# Shaping a minibinder against a Geoalkalibacter cupin

Target, a cupin domain-containing protein from Geoalkalibacter: MAQPYKISAKKVVAQTDDLRVSEMTLAVGEEIPWHMHSLVSDTFYCLEGAARLQTREAPEGRLYRPGDSATLPPGEPHRVSNAGQGVCRVLLIQGIGHYDFLATEPPLTDNEEKPPTDHRRNDP

Starting design, an 87-residue minibinder: GEIDFSAAPDDPEEFARYLRRRGISFDEFLRERLPDEAERRRFRRLLRRSERKLRKVAKKYGLSNRHLAHLYALSVQTAIRRILRRR

Predicted starting complex, target first:
Amino acid sequence: MAQPYKISAKKVVAQTDDLRVSEMTLAVGEEIPWHMHSLVSDTFYCLEGAARLQTREAPEGRLYRPGDSATLPPGEPHRVSNAGQGVCRVLLIQGIGHYDFLATEPPLTDNEEKPPTDHRRNDP
Amino acid sequence: GEIDFSAAPDDPEEFARYLRRRGISFDEFLRERLPDEAERRRFRRLLRRSERKLRKVAKKYGLSNRHLAHLYALSVQTAIRRILRRR
């Protein structure tokens, strides 16, 4: 699948036999929507600005500032967004393997209800 | 002893603790999973190559020693998952 989201920049800056390291730049309002990977893990390391990382266990998201990192195993739905007022730069470290991007629905929260028709408008 | 990786954690630091709790060294793991000595040597060379590249990344982006150690652990765990999937 081609890149199913739009951010200001993403480039591979290093690759080992086991890991691919990319630098990503997210402008204000940009995000990598809810998704998971079936076989590879993601590690995010914040370089500049602030990133918000949402997971099933933390749907409100946790803030990551320069020097903070998180690792997500395969099969863990997550969303990464720019949480600041300027550009957000992160390193994305992924395992080498069969890459996919499996769009997932946001986890339900206490204030979210069952799906009416608008659940269908989830990102195609 | 036998190693049951179906119960092993996905987090690299937890994975290292999992092996320590079972009393399994990494060398024992490799001998069990890669009984051919040439394959074990190749695997170790790949890990060392990866480690050198990760040190360069850490230097370029100013990552702390803690973060570099985390990347090493991730590299090892990812390589182990690759071995398990080759079945």

The site lies across the target's β-strands, where Val13, Leu19, Val21, Tyr45, Leu47, Leu91 and Ile93 offer a largely hydrophobic surface. Its polar features include Thr16, Glu23, Thr71 and an acidic loop carrying Asp17 and Asp18. The binder approaches mainly with helices 3 and 4.

All structures and outcomes here are computed, and none has been measured in a laboratory. Each variant is built on and compared with the incumbent, the best design so far. From here on, target residues are marked as such, and all others belong to the binder.

## Around the acidic loop

What do Leu46→Phe, Arg49→Tyr and His70→Phe do? Leu46 rests against target Asp17, Arg49 forms a salt bridge with it, and His70 hydrogen-bonds to target Thr71.

Prediction: Affinity falls sharply, and no reliable complex emerges. Aromatic rings probably make poor substitutes for the charged and polar partners of these target residues.

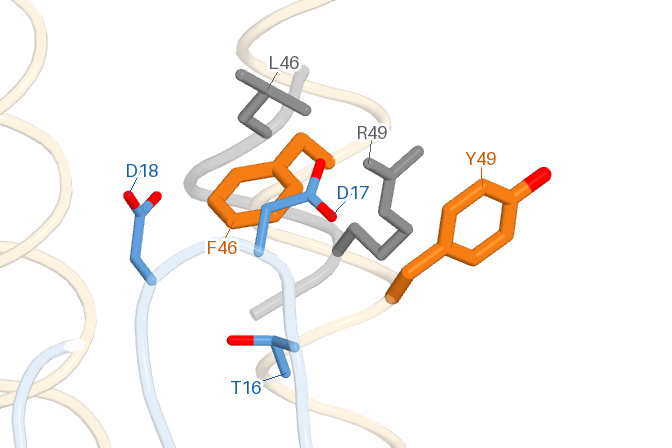
Leu46→Phe and Arg49→Tyr beside target Thr16, Asp17 and Asp18, with old side chains gray, new ones orange and target residues blue. In every panel, a dashed line is a polar contact in that particular model; some don't hold up in repeat predictions, and the text doesn't count them.

How do Leu54→Tyr, Leu63→Ile and Ala79→Arg fare? Leu54 lies against target Thr16 and Leu19, Leu63 against target Tyr45, and Ala79 grazes target Asp18.

Prediction: The combination is damaging. Tyr54 hydrogen-bonds to target Thr16, Ile63 adds target Leu91, and Arg79 pairs with both loop aspartates, while Leu46 leaves target Asp17. These mostly favorable-looking contacts do not explain the decline.

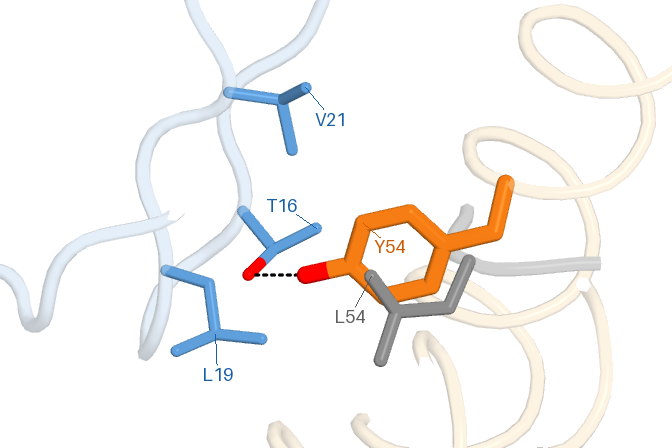
Leu54→Tyr with target Thr16, Leu19 and Val21.

What follows from Leu46→Phe, Leu74→His and Ser75→Pro? Leu46 contacts target Asp17, and the other two sit against target Leu19.

Prediction: Affinity falls and the binder shifts. Phe46 hardly reaches the target, His74 moves to target Ile93, and Pro75 keeps no stable contact. Proline may distort helix 4, loosening its hold on target Leu19.

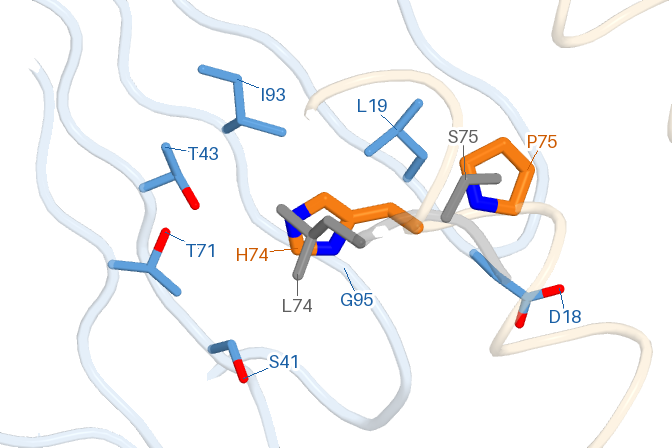
Leu74→His and Ser75→Pro near target Leu19, Thr43 and Ile93.

What about Ser50→Asp, Val57→Trp and Ala79→Asn? Ser50 touches target Thr16 and hydrogen-bonds to the backbone of target Asp17. Val57 skims target Ala14, Val21 and Leu91, and Ala79 skims target Asp18.

Prediction: This set is severely damaging, leaving no trustworthy binding arrangement. The acidic loop may repel Asp50, and tryptophan may be too large for position 57.

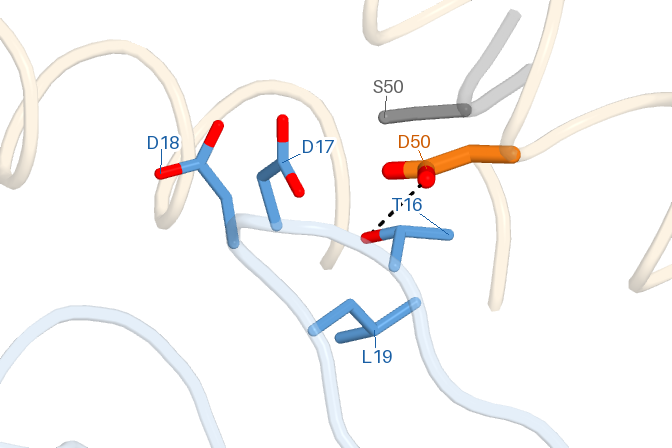
Ser50→Asp beside target Thr16, Asp17, Asp18 and Leu19.

How does the binder respond to Leu47→Ile, Ser50→Leu, Arg66→Ala and Ser75→Gly? Leu47 brushes target Asp18, Ser50 engages target Thr16 and Asp17, Arg66 has no regular partner, and Ser75 meets target Leu19.

Prediction: Affinity drops steeply, and the binder cannot be placed with confidence. Leu50 cannot make a side-chain hydrogen bond and glycine tends to weaken helices, so either could contribute.

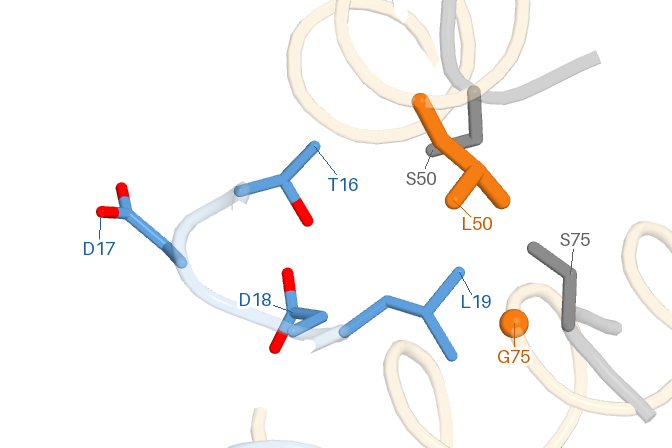
Ser50→Leu and Ser75→Gly near target Thr16, Asp17, Asp18 and Leu19.

What happens with Arg21→Glu and Leu46→Arg? Arg21, on helix 1, makes no lasting target contact, while Leu46 leans on target Asp17.

Prediction: The pair is advantageous and becomes the incumbent. Arg46 keeps that contact and adds a salt bridge, and Arg82 gains a hydrogen bond to the same aspartate's backbone. Glu21 stays out of contact, so charge pairing at position 46 is the likelier cause, though it is not tested alone.

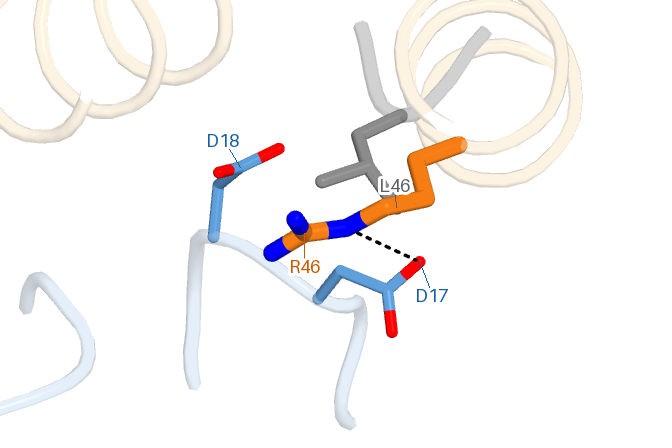
Leu46→Arg with target Asp17 and Asp18.

## Across the strands

What is the effect of Lys53→Arg, Tyr61→Arg and Leu74→Ile? Lys53 touches target Thr16 and hydrogen-bonds to the backbone of target Gln15. Tyr61 lies on target Val13, Leu47 and Leu91 and hydrogen-bonds to target Glu23, while Leu74 contacts target Leu19 and Thr43.

Prediction: Affinity falls. Arg53 preserves the lysine's contacts, Arg61 retains the hydrophobic neighbors and forms a salt bridge with target Glu23, and Ile74 loses target Leu19. That loss may matter, as may replacing a rigid ring with a flexible, charged chain.

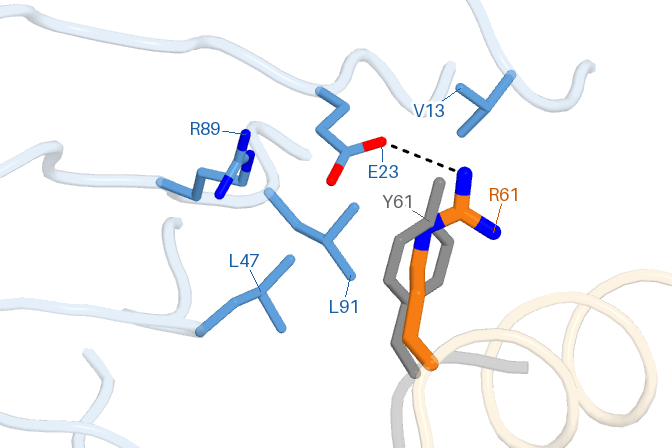
Tyr61→Arg among target Val13, Glu23, Leu47 and Leu91.

How do Asp10→Lys and Ser75→Val compare? Asp10 has no persistent partner in the incumbent, and Ser75 adjoins target Leu19.

Prediction: Both are tolerated, with affinity essentially unchanged, and the incumbent stays. Lys10 remains free, Val75 keeps target Leu19, and Arg46 switches from target Asp17 to Asp18. Position 75 apparently accepts either small side chain.

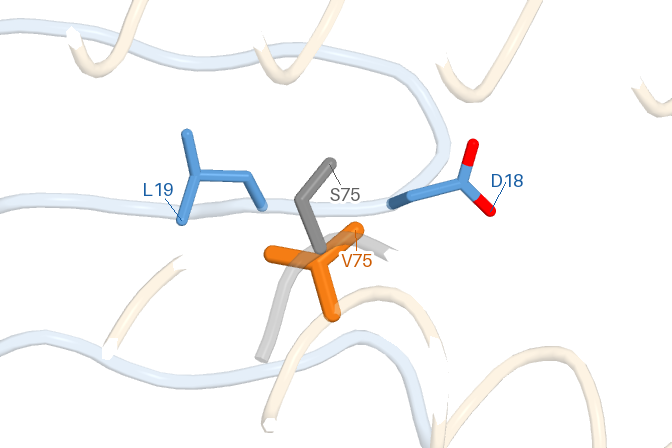
Ser75→Val beside target Asp18 and Leu19.

What comes of Asp10→Lys, Ser50→Thr, Lys60→Arg and His67→Leu? Asp10 and Lys60 lack stable contacts, and Ser50 touches target Thr16. His67 sits against target Tyr45 and Gly67, with hydrogen bonds involving backbone atoms.

Prediction: Affinity rises, and all four mutations enter the incumbent. Thr50 hydrogen-bonds to target Thr16 and packs against target Leu19, while Leu67 covers target Tyr45 and Ser69. Lys10 remains free, Arg60 comes near the like-charged target Lys11, and the salt bridges to target Asp17 give way to one between Arg46 and target Asp18. Better packing at 50 and 67 plausibly drives the gain, but neither is isolated.

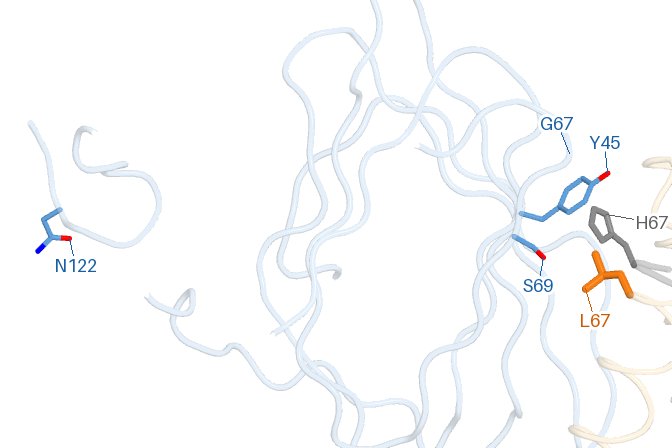
His67→Leu with target Tyr45, Gly67 and Ser69.

What do Tyr18→Trp, Lys53→Ala, His70→Leu and Ser75→Val change? Tyr18 has no steady partner, Lys53 rests on target Thr16, His70 hydrogen-bonds to target Thr71, and Ser75 just reaches target Asp18.

Prediction: The variant is tolerated, about level with the incumbent, and is not carried forward. Trp18 stays out of contact, and the other new side chains touch only lightly. Arg49 regains its salt bridge with target Asp17, and Thr78 and Arg82 reach target Ile96, perhaps offsetting the lost contacts.

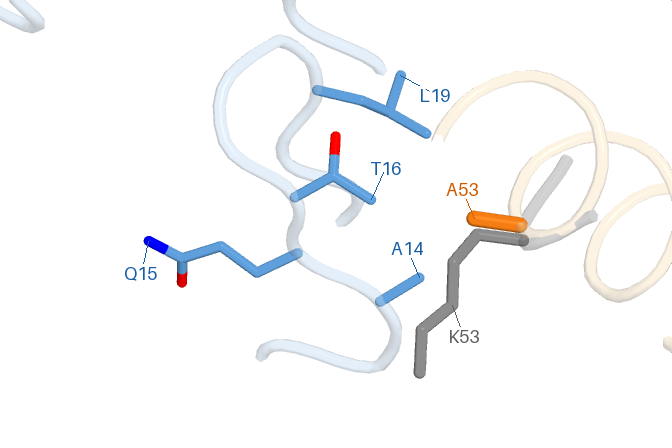
Lys53→Ala near target Gln15, Thr16 and Leu19.

## The end of helix 3 and its neighbors

How do Lys53→Gln, Leu54→Lys, Arg60→Tyr and Tyr61→Phe play out? Lys53 contacts target Thr16, Leu54 contacts target Leu19, and Arg60 is near target Lys11. Tyr61 spans target Val13, Leu47 and Leu91 and hydrogen-bonds to target Glu23.

Prediction: The variant is heavily damaging and yields no dependable complex. Likely costs are a charge against target Leu19 and the loss of the hydroxyl that serves target Glu23.

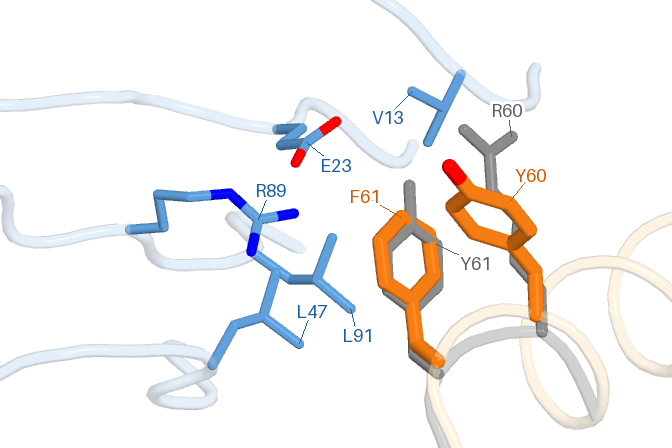
Tyr61→Phe and Arg60→Tyr near target Val13, Glu23, Leu47 and Leu91.

What if the only mutations are Leu54→Ile and Tyr61→Met? Leu54 presses on target Leu19, and Tyr61 links the hydrophobic patch to target Glu23.

Prediction: Affinity falls substantially as the binder repositions. Ile54 scarcely meets target Leu19, Met61 loses target Leu47 and the hydrogen bond, and Thr50 loses its bond to target Thr16. Hydrophobicity alone seems insufficient at one or both positions.

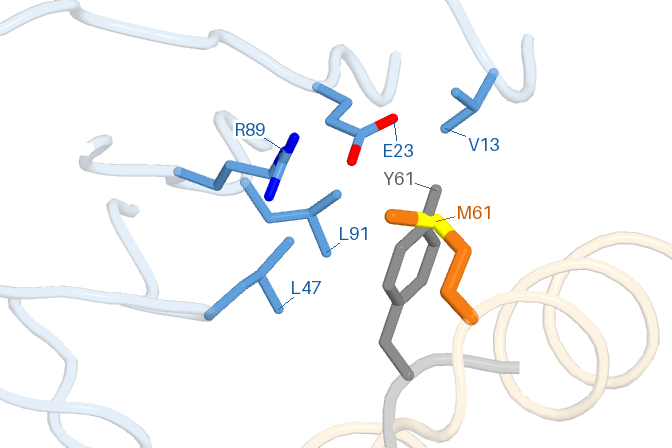
Tyr61→Met among target Val13, Glu23, Leu47 and Leu91.

What results from Arg46→Met, Tyr61→Arg and Arg82→Gly? Both arginines form salt bridges with target Asp18, and Arg82 also hydrogen-bonds to the backbone of target Asp17 and Ile96. Tyr61 holds its patch beside target Glu23.

Prediction: The loss of affinity is large, with no credible docking. Removing the partners of target Asp18 along with the tyrosine probably weakens both ends of the interface.

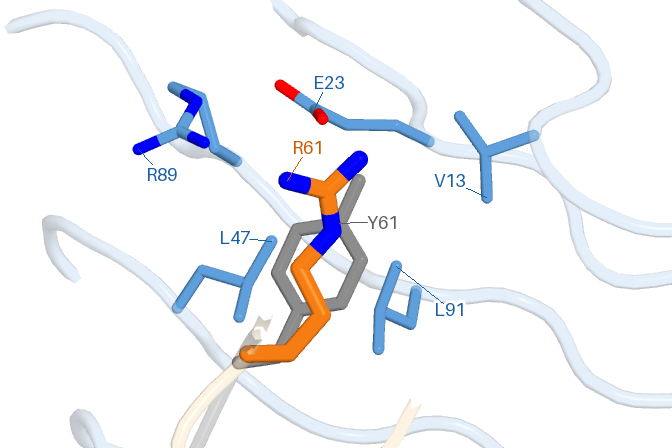
Tyr61→Arg near target Val13, Glu23, Leu47 and Leu91, with the variant laid onto the earlier design's pose.

And Arg60→Ile, Tyr61→Arg and Arg82→Lys? Arg60 neighbors target Lys11, Tyr61 covers target Val13, Leu47 and Leu91, and Arg82 holds the acidic loop.

Prediction: These are strongly damaging, and the binder moves. Ile60 has no stable partner. Arg61 pairs with target Glu23 but leaves target Leu47 and Leu91 and approaches target Lys11. Lys82 keeps the salt bridge without the backbone hydrogen bonds, suggesting that charge pairing cannot replace the original fit.

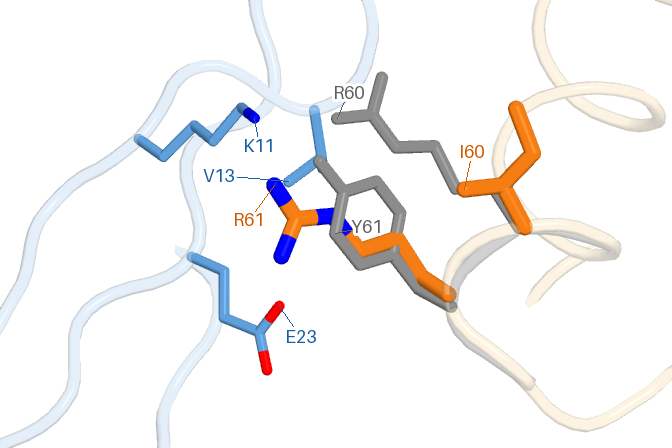
Tyr61→Arg and Arg60→Ile near target Lys11, Val13 and Glu23, with the old binder laid onto the new pose.

## Along the rim

What do Arg46→Gly, Arg60→His, Leu67→Ala and Ala79→Gly bring? Arg46 pairs with target Asp18, which Ala79 grazes. Arg60 lies near target Lys11, and Leu67 sits on target Tyr45 and Ser69.

Prediction: Affinity falls and the binding position changes. Gly46 loses the salt bridge, Ala67 keeps only target Tyr45, and Thr50 and Leu54 leave target Leu19. His60 avoids target Lys11, but reduced packing and more flexible helices probably outweigh any relief.

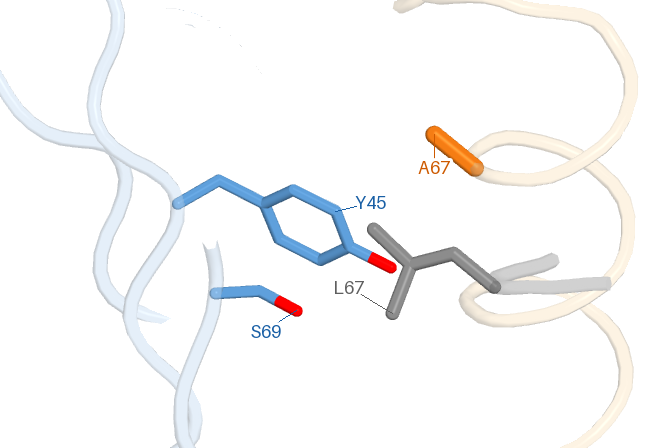
Leu67→Ala beside target Tyr45 and Ser69.

Where do Ile24→Leu, Arg33→Leu and Arg60→Gln lead? Ile24, in a loop, and Arg33, on helix 2, have no lasting target contact, while Arg60 is close to target Lys11.

Prediction: The trio is advantageous and forms the new incumbent. None of the new side chains holds a target contact. Neutral Gln60 may relieve repulsion, although isoleucine, histidine and tyrosine there did not rescue their variants, and effects on the binder's own fold remain possible.

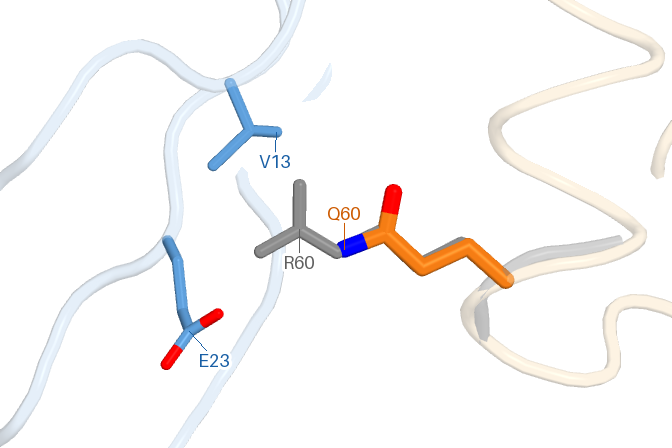
Arg60→Gln near target Val13 and Glu23.

How does the design take Thr50→Ile, Ala79→Tyr, Arg82→Ala and Arg85→Ala? Thr50 engages target Thr16 and Leu19, Ala79 brushes target Asp18, Arg82 binds the acidic loop, and Arg85 touches target Leu39.

Prediction: Affinity falls. Ile50 contacts target Asp18 instead, and neither new alanine keeps a partner. Tyr79 hydrogen-bonds to target Asp18 and meets target Ile96, evidently too little to replace the lost polar bonds.

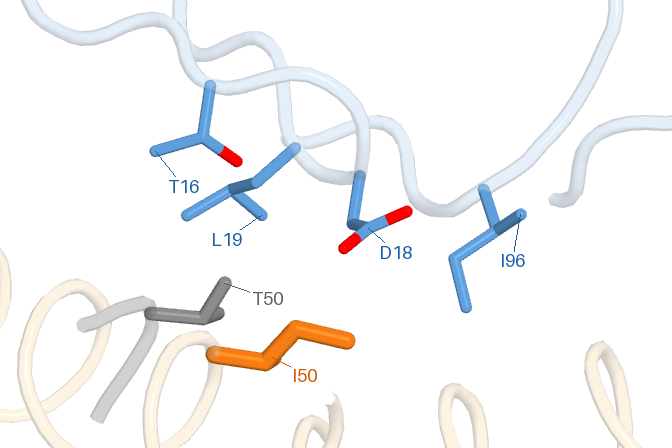
Thr50→Ile with target Thr16, Asp18 and Leu19.

What is the outcome of Arg46→Gly, Leu63→Tyr, Leu67→His and Leu74→His? Arg46 pairs with target Asp18, Leu63 and Leu67 flank target Tyr45, and Leu74 skims target Ser41, Thr43 and Thr71.

Prediction: The set is damaging and displaces the binder. Tyr63 hydrogen-bonds to target Glu23, His67 meets target Tyr45 and Leu47, and His74 meets target Thr43 and Ile93. These contacts probably fail to compensate as Gly46 disengages and Thr50 and Leu54 leave target Leu19.

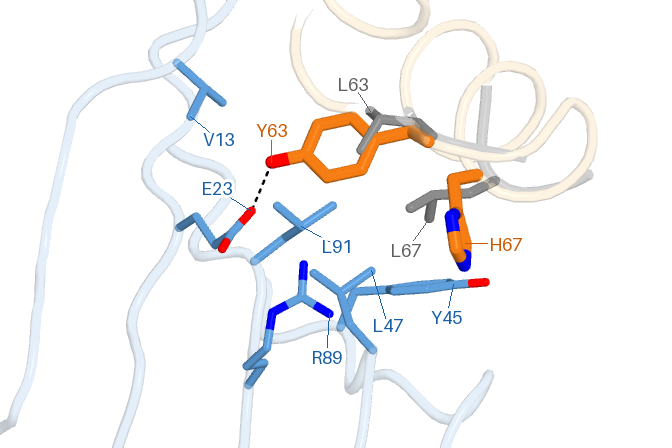
Leu63→Tyr and Leu67→His near target Glu23, Tyr45, Leu47 and Leu91, with the old binder laid onto the new pose.

## The interface as a whole

The best design carries Asp10→Lys, Arg21→Glu, Ile24→Leu, Arg33→Leu, Leu46→Arg, Ser50→Thr, Lys60→Gln and His67→Leu. Its interface is confidently modelled, and its predicted affinity is far above that of the start.

Final sequence: GEIDFSAAPKDPEEFARYLRERGLSFDEFLRELLPDEAERRRFRRRLRRTERKLRKVAKQYGLSNRLLAHLYALSVQTAIRRILRRR

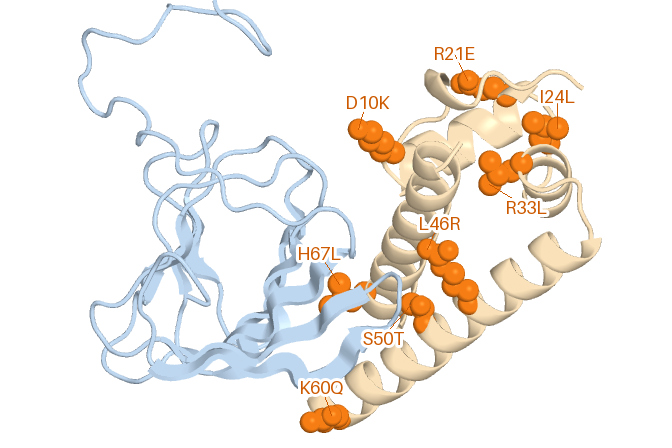
The whole final complex, with the target pale blue, the binder pale orange and side chains that differ from the start as orange spheres.

The predictions favor a hydrophobic center with polar anchors at either end, though grouped mutations leave individual contributions uncertain. At one end, Arg46 and Arg82 pair with target Asp18, and a small hydroxyl-bearing residue, Thr50, serves target Thr16 and Leu19. At the other, Tyr61 covers target Val13, Leu47 and Leu91 while hydrogen-bonding to target Glu23; every variant replacing it fares worse.

Between them, aliphatic side chains suit the strands: Leu54 on target Leu19, Val57 on target Val21, Leu63 and Leu67 on target Tyr45, and Leu71 on target Thr43 and Ile93. Positions 53, 70 and 75 appear more forgiving, and neutral glutamine suits position 60.

The predictions argue against stripping the arginines from the acidic loop, placing acidic or purely hydrophobic residues at 50, replacing Leu54 or Leu74, and putting glycine or proline into the binding helices. Added contacts appear to help little when the existing anchors are disturbed.